Side-chain replacements in a nanobody against a PucR family regulator

The starting design is a 126-residue nanobody with no reliably predicted way of sitting on its target, a PucR family transcriptional regulator from Nonomuraea mesophila (possibly just one domain of it). Every structure and binding outcome here comes from a prediction model, and none has been measured.

Target: MLARSPDTTAALAATLDPLLARPELLTTLREYLRHGMSARATARALYVHPNTVPYRLRTIEQLLGRSLSDVTGLTDVLIALHHLDMDSAPAPAGPS

Starting nanobody: QVQLVESGGGLVQAGDSLRLSCAASGRTSGTVATAWFRQAPGKEREFVAAIGYIWERTYYADSVRGRFTISKDNAKNTVNLRMNSLKSEDTAIYYCAARDYGRRGYVNRPSGYNYWGQGTQVTVSS

Predicted structure:
Amino acid sequence: MLARSPDTTAALAATLDPLLARPELLTTLREYLRHGMSARATARALYVHPNTVPYRLRTIEQLLGRSLSDVTGLTDVLIALHHLDMDSAPAPAGPS
Amino acid sequence: QVQLVESGGGLVQAGDSLRLSCAASGRTSGTVATAWFRQAPGKEREFVAAIGYIWERTYYADSVRGRFTISKDNAKNTVNLRMNSLKSEDTAIYYCAARDYGRRGYVNRPSGYNYWGQGTQVTVSS
């Protein structure tokens, strides 16, 4: 079971559904990943109190049932985020 | 289901600016992208701009790049299209469209979207 199928990737992406309903958590996760997984840098980028980001990250982990500090958990989340982002790609330019 | 309502259309002069808003209501969880399309009389519906929700990437048709800006306002649950330097060829009915998680298709094609608003008219006189 080393290769992932489209159905497995879609099931993994579905684990993000609770975050899609919670834009502040999705924003926090996105910025955390963009800022080198630094809670402090993320709090500065979001203009929130330094304690807000660790609290939200714990909430995210609880909602997903995955740890962001575990390689397997982080990898699952990154694959799921990538899958959702790939569904937003534009078609190549066609003849005008 | 998701309901989309466009606003902000009207009659303006060439060179003017307009701001369109798309308000989403209903069961909006699971929405992963919103786009604007437009249709002029006698023409096919064409892509204008889109925003993906995961990384907030934006996409523009070449004809509007640099003049139009799409943005998302999470607090108001709206997606906005700021249209600057309007030209007569921008005259069209503008439609807001949204896609759910799991919807297949390209972000710049109408088939990539499963919810549509009723449209708002933009008329640019020369």

Numbering runs sequentially along each chain and follows no antibody scheme. All replacements are in the nanobody, and each mutant is built from and compared with the baseline, the best design so far.

The first mutant is Tyr101Glu, in CDR3, where the uncertain pose leaves the tyrosine's partners unknown. With glutamate in place, predicted binding falls. The mutant has no dependable pose either, so contacts cannot tell us why.

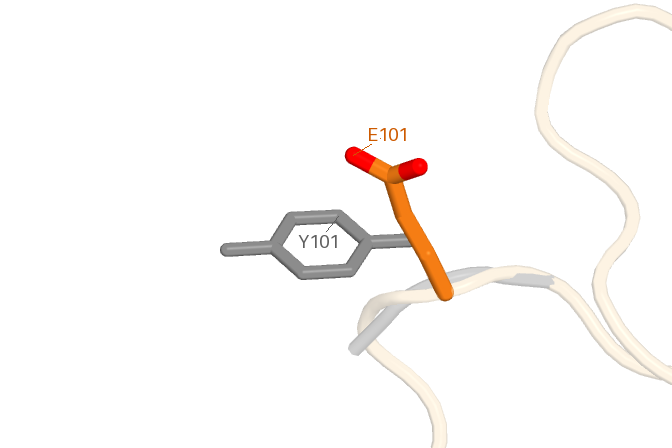
Tyr101Glu, with the old binder laid onto the new pose, the old side chain gray and the new one orange; target residues, blue in other close-ups, are too distant to draw. In every panel, a dashed line is a polar contact in that particular model; the description keeps to bonds found in a majority of the models.

Tyr101Phe keeps the ring at the same position and removes its hydroxyl. With phenylalanine, the nanobody is predicted to rank below the baseline as a binder. Its placement remains unsettled, and so does the cause.

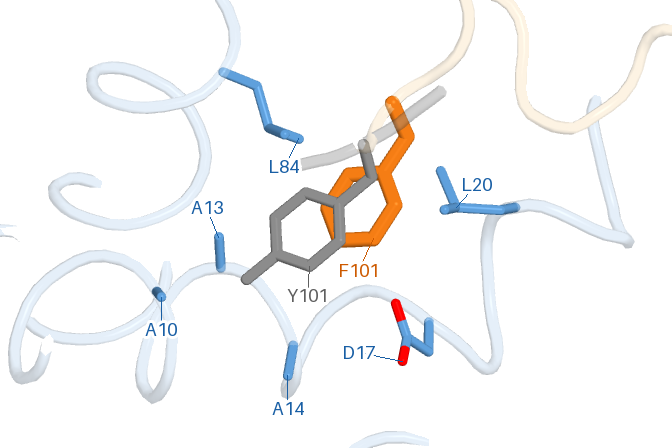
Tyr101Phe, with target residues including Ala14, Asp17, Leu20 and Leu84.

Val32Ile + Tyr101Arg enlarges a CDR1 side chain and adds a positive charge to CDR3; neither old residue has assignable contacts. The pair is predicted to improve binding greatly, and becomes the baseline. There is now a credible pose, with Ile32 against target Leu20 and Asp87, while Arg101 lies on target Ala14 and Leu84 and forms a salt bridge with Asp17. Both hydrophobic packing and charge pairing plausibly help, but their contributions cannot be separated.

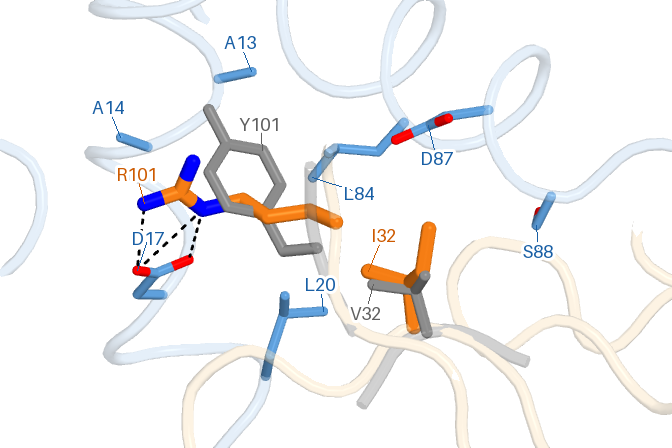
Val32Ile + Tyr101Arg, with target residues including Ala14, Asp17, Leu20, Leu84 and Asp87.

Trp55Asp + Val107Met alters two loops. In CDR2, Trp55 rests on target Arg30, Leu33, Arg34 and Asp85, its backbone hydrogen-bonded to Arg34. In CDR3, Val107 lies along target Ser88, Ala89 and Pro90, sharing a main-chain hydrogen bond with Ala89. For this pair, computed binding goes down sharply, and the pose becomes uncertain again. I suspect the loss of the broad indole and the arrival of an acid near target Asp85, though methionine may contribute.

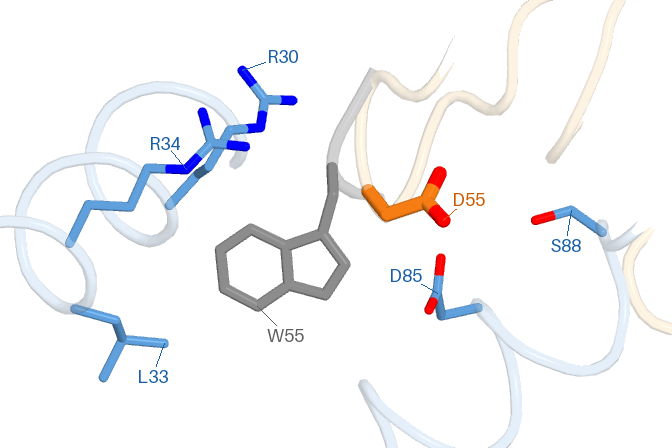
Trp55Asp, laid onto the earlier pose, with target Arg30, Leu33, Arg34, Asp85 and Ser88.

Asn108Gly + Arg109Tyr changes neighbors in CDR3. Asn108 touches target Pro90 and Ala91 and hydrogen-bonds to the Ala91 backbone, while Arg109 only grazes Ala91. With both replacements in place, modelled binding falls steeply. Neither new residue holds a lasting contact, and the salt bridge from binder Arg99 to target Asp87 disappears, along with packing on target Asp85 and Ser88. The pair may loosen CDR3's hold on the target loop.

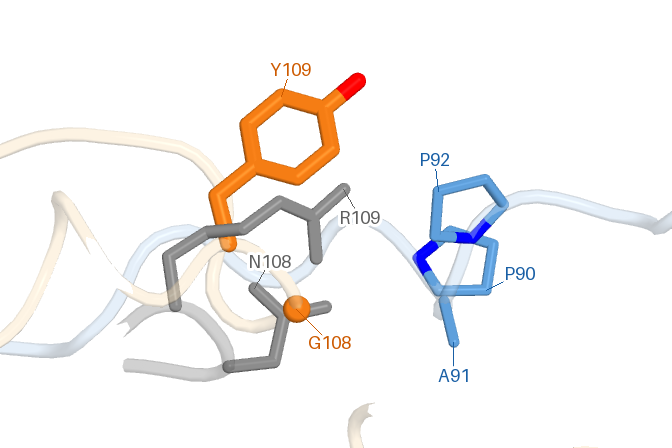
Asn108Gly + Arg109Tyr, with target Pro90, Ala91 and Pro92.

Val107Ile adds one carbon to the side chain lying along target Ser88, Ala89 and Pro90. With isoleucine, the nanobody is expected to rank below the baseline. The main-chain bond to Ala89 survives, but packing on that residue does not, suggesting that a larger side chain fits this loop less snugly.

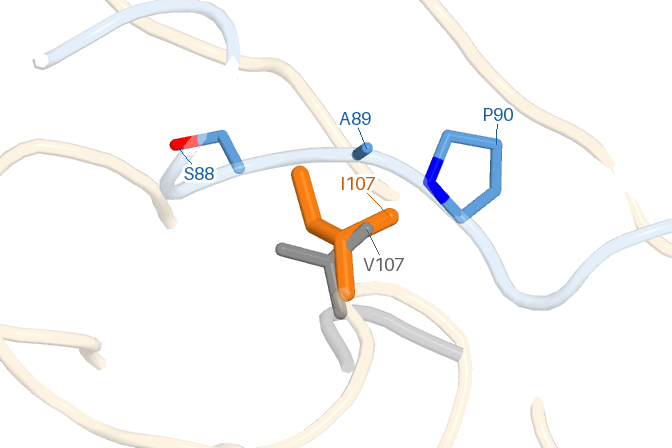
Val107Ile, with target Ser88, Ala89 and Pro90.

Ser29Glu replaces a CDR1 serine that just brushes target Asp17, Leu20 and Ala21. It makes no real difference to predicted binding, and is not kept. Glutamate settles against Ala21, presumably too peripheral a contact to matter much.

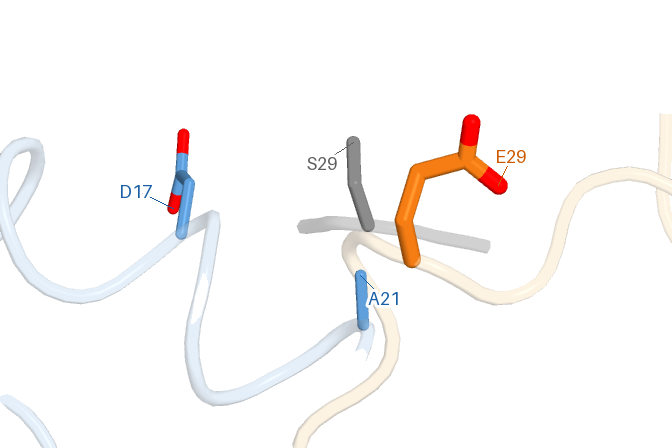
Ser29Glu, with target Asp17 and Ala21.

Ser29Tyr + Val107Leu enlarges both that lightly engaged serine and the valine on target Ser88 to Pro90. Here, predicted binding goes down. Tyr29 reaches target Ala21, while Leu107 keeps the main-chain bond to target Ala89 but loses the packing there. The resemblance to isoleucine points to bulk at 107, without clearing the tyrosine.

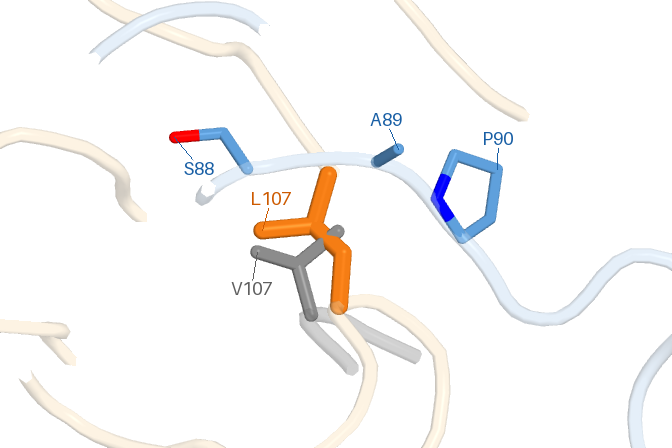
Val107Leu, with target Ser88, Ala89 and Pro90.

Tyr53Ser removes the ring from a CDR2 residue whose backbone hydrogen-bonds to target Arg30. With serine in place, computed binding falls. That bond persists and binder Trp55 gains contact with target Leu81, but binder Arg99 loses its salt bridge to target Asp87. The tyrosine may help position the surrounding loops.

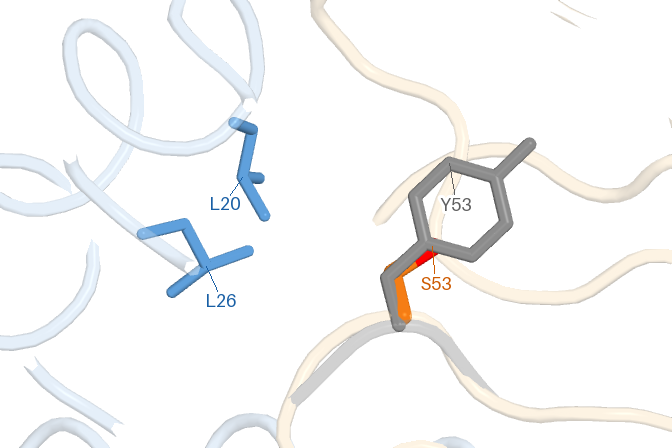
Tyr53Ser, with target Leu20 and Leu26.

Asn108Asp puts an acid in place of the amide touching target Pro90 and Ala91. With aspartate, the nanobody is predicted to rank above the baseline, and the replacement is carried forward. Asp108 retains the Pro90 contact and the hydrogen bond to the Ala91 backbone, though it stops packing against Ala91. No new contact explains the gain; perhaps the charge steadies this arginine-rich CDR3.

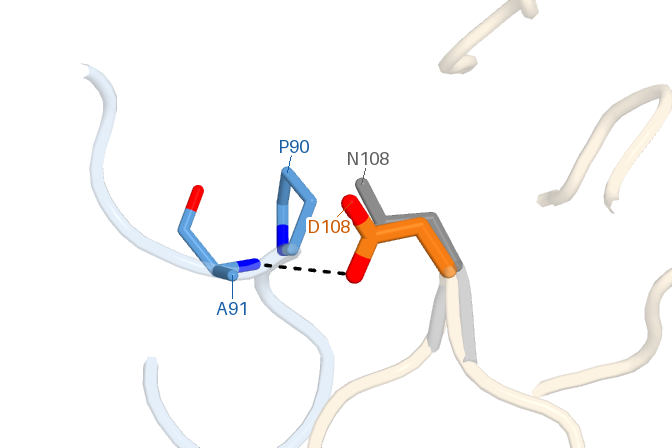
Asn108Asp, with target Pro90 and Ala91.

Tyr53Phe takes only the hydroxyl from the residue whose backbone binds target Arg30. It is expected to impair binding. The backbone bond is unchanged, so the contacts offer no explanation, but a ring alone seems insufficient here.

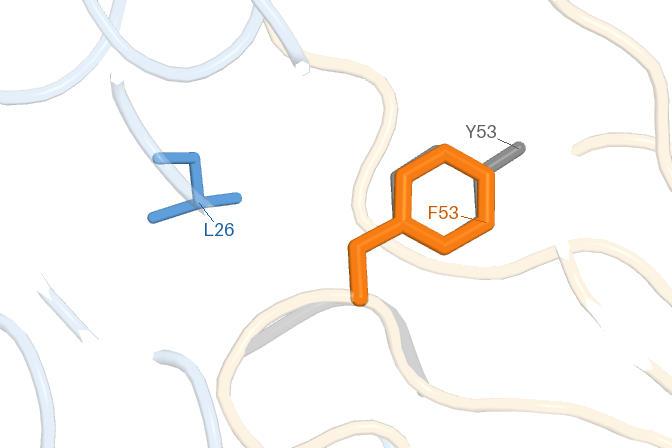
Tyr53Phe, with target Leu26.

Ile54Pro changes a CDR2 residue that nestles against target Leu81, Leu84 and Asp85 and also hydrogen-bonds through its backbone to Arg30. For proline, modelled binding goes down a long way, and no trustworthy pose remains. Its ring restricts the backbone and offers less hydrophobic reach, either of which could unseat the loop.

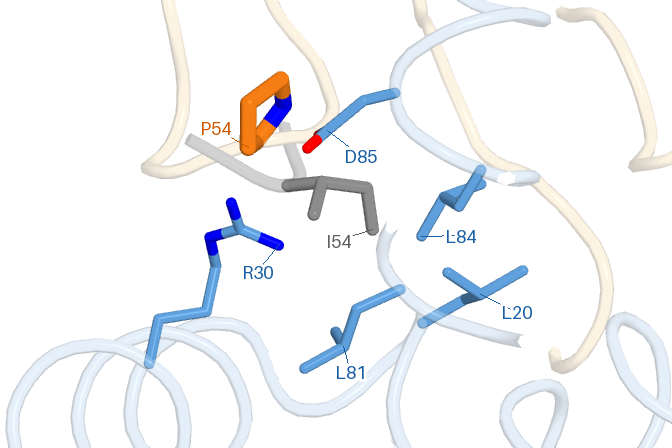
Ile54Pro, with target Leu20, Arg30, Leu81, Leu84 and Asp85.

Tyr53Asn brings a small amide to the neighboring position, also backbone-bonded to target Arg30. With asparagine in place, predicted binding falls heavily. The bond stays, and contacts with target Ala21 and Leu81 appear, but framework Asn74 leaves target Pro23 and binder Arg99 loses its bridge to target Asp87. The three replacements together suggest that the whole tyrosine, ring and hydroxyl, supports the interface indirectly.

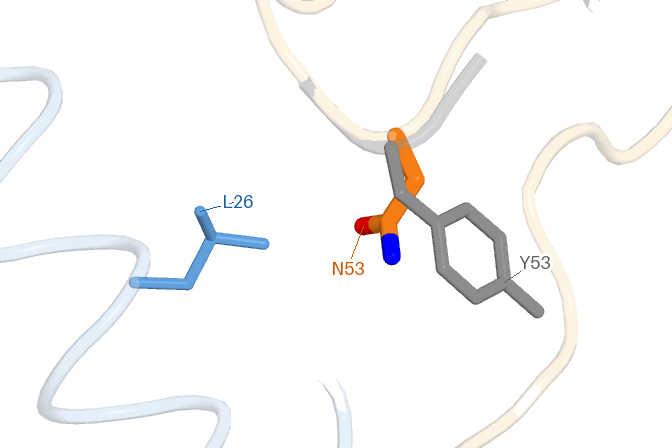
Tyr53Asn, with target Leu26.

Tyr113Leu changes a CDR3 residue that makes no sustained contact with the target. With leucine, the nanobody is expected to rank above the baseline, and takes its place. Leu113 does not engage the target either. Binder Ile32 gains packing on target Leu84, however, while binder Val107 loses both its packing and its hydrogen bond with target Ala89. The benefit is presumably indirect, through how the loops settle.

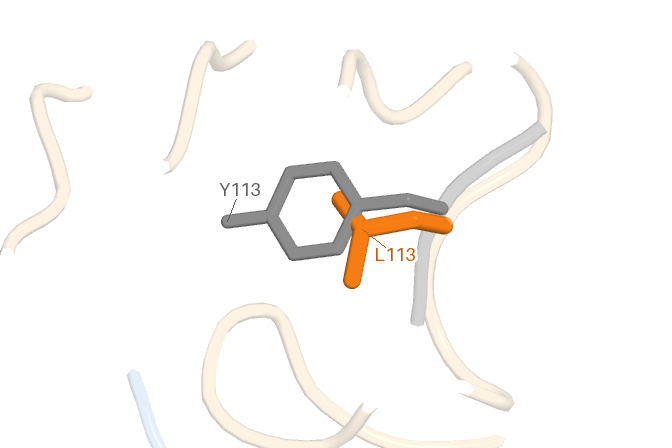
Tyr113Leu, with no target residue near enough to draw.

Ile54Tyr introduces an aromatic ring where isoleucine meets target Leu81, Leu84 and Asp85. It is predicted to weaken binding. Tyr54 keeps Leu81 and Leu84, reaches target Leu16, Leu20 and Leu26, and hydrogen-bonds to the Leu16 backbone. Meanwhile, binder Ile32 loses target Leu20 and Leu84, and binder Tyr53 loses its bond to target Arg30. The ring seems to win contacts at its neighbors' expense.

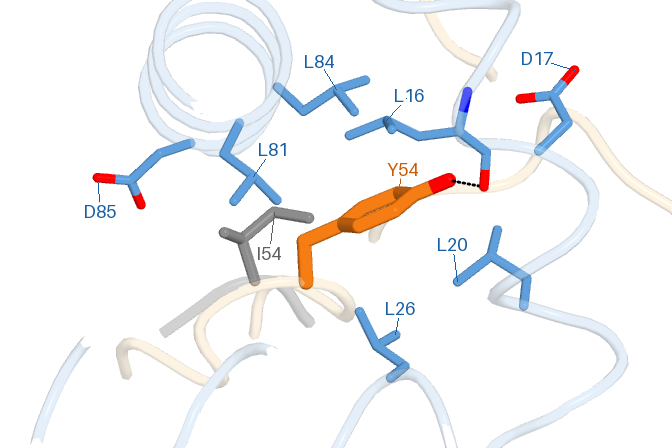
Ile54Tyr, with target residues including Leu16, Leu20, Leu26, Leu81 and Leu84.

Ile54Leu keeps the size of the side chain on that same patch but moves its branch point. In this case, computed binding goes down sharply. Leu54 touches target Leu26, Leu81 and Asp85 but not Leu84, which binder Ile32 also loses, and the backbone bonds from positions 53 and 54 to target Arg30 both vanish. Isoleucine's particular shape appears to matter beyond its hydrophobicity.

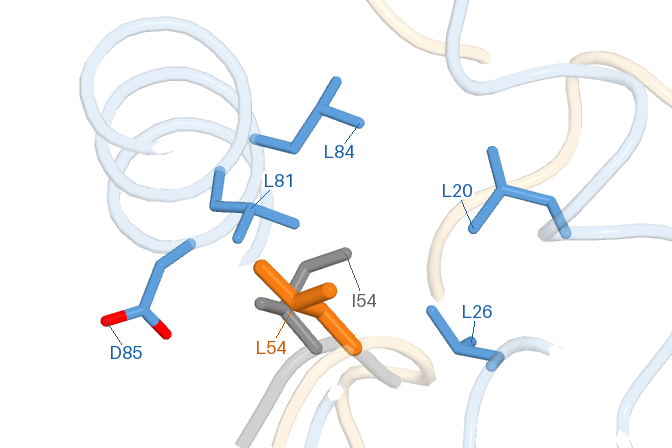
Ile54Leu, with target Leu20, Leu26, Leu81, Leu84 and Asp85.

Ile32Met + Ala33His changes adjacent CDR1 residues. Ile32 by now contacts target Leu20, Leu84, Asp87 and Ser88, with a backbone hydrogen bond to Ser88, which binder Ala33 only skims. With both replacements in place, predicted binding falls far, and the pose shifts. His33 meets Ser88, but Met32 has no stable partner and framework Asn74 loses target Pro23 and Thr27. A flexible methionine, a bulky histidine or both could be responsible.

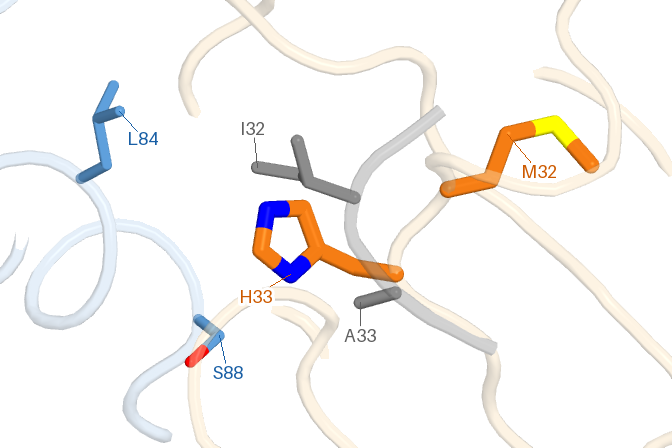
Ile32Met + Ala33His, with the old binder laid onto the new pose beside target Leu84 and Ser88.

Val107Thr exchanges a methyl for a hydroxyl on the residue now resting on target Ser88 and Pro90. For threonine, expected binding stays about level, and valine is retained. Thr107 hydrogen-bonds to the Ser88 backbone while binder Ile32 loses its own bond to Ser88, possibly an even trade from a side chain of similar size.

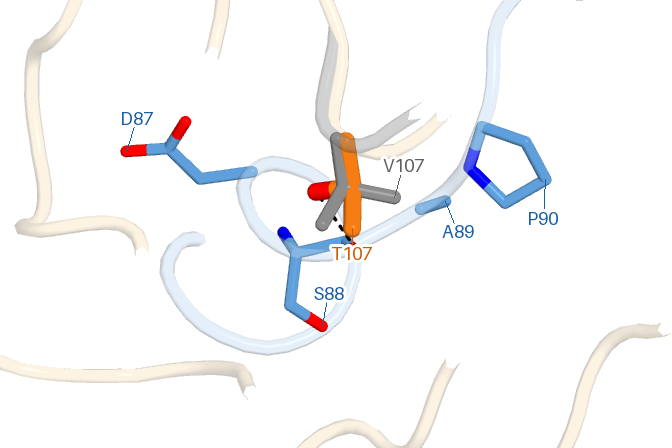
Val107Thr, with target Asp87, Ser88, Ala89 and Pro90.

The best design overall carries Val32Ile + Tyr101Arg + Asn108Asp + Tyr113Leu. It has a confidently modelled interface and is predicted to bind far better than the start.

Final nanobody: QVQLVESGGGLVQAGDSLRLSCAASGRTSGTIATAWFRQAPGKEREFVAAIGYIWERTYYADSVRGRFTISKDNAKNTVNLRMNSLKSEDTAIYYCAARDRGRRGYVDRPSGLNYWGQGTQVTVSS

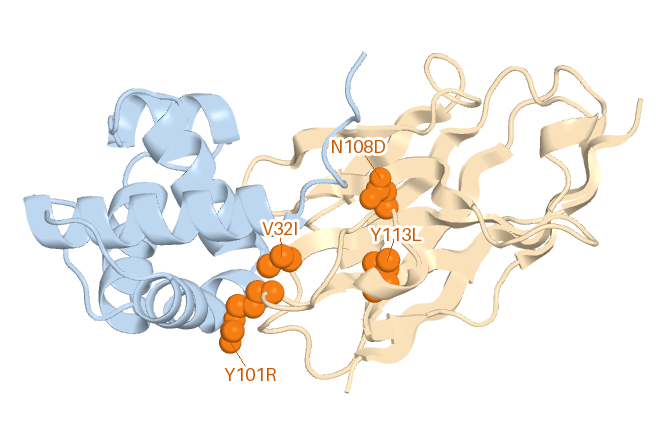
The final complex, with the target pale blue, the binder pale orange and the side chains that differ from the start as orange spheres.

For this target, the predictions favor closely fitted hydrophobic side chains against its helices: Ile32 on target Leu20 and Leu84, Ile54 on target Leu81 and Leu84, and Trp55 across target Arg30, Leu33 and Arg34, with tyrosine kept at 53. Around these they favor complementary charges, with binder Arg101, Arg57 and Arg99 pairing with target Asp17, Asp85 and Asp87 respectively, and binder Glu56 with target Arg30, although of these only position 101 is varied here.

Along the target's Ser88 to Pro92 stretch, where binder Tyr59 and Tyr106 also lie, the predictions favor a compact valine or threonine at 107 and aspartate at 108, with leucine at 113 away from the contact surface. They argue against larger side chains at 107, against reshaping Ile54 even conservatively, and against adding contacts at one position that cost its neighbors theirs.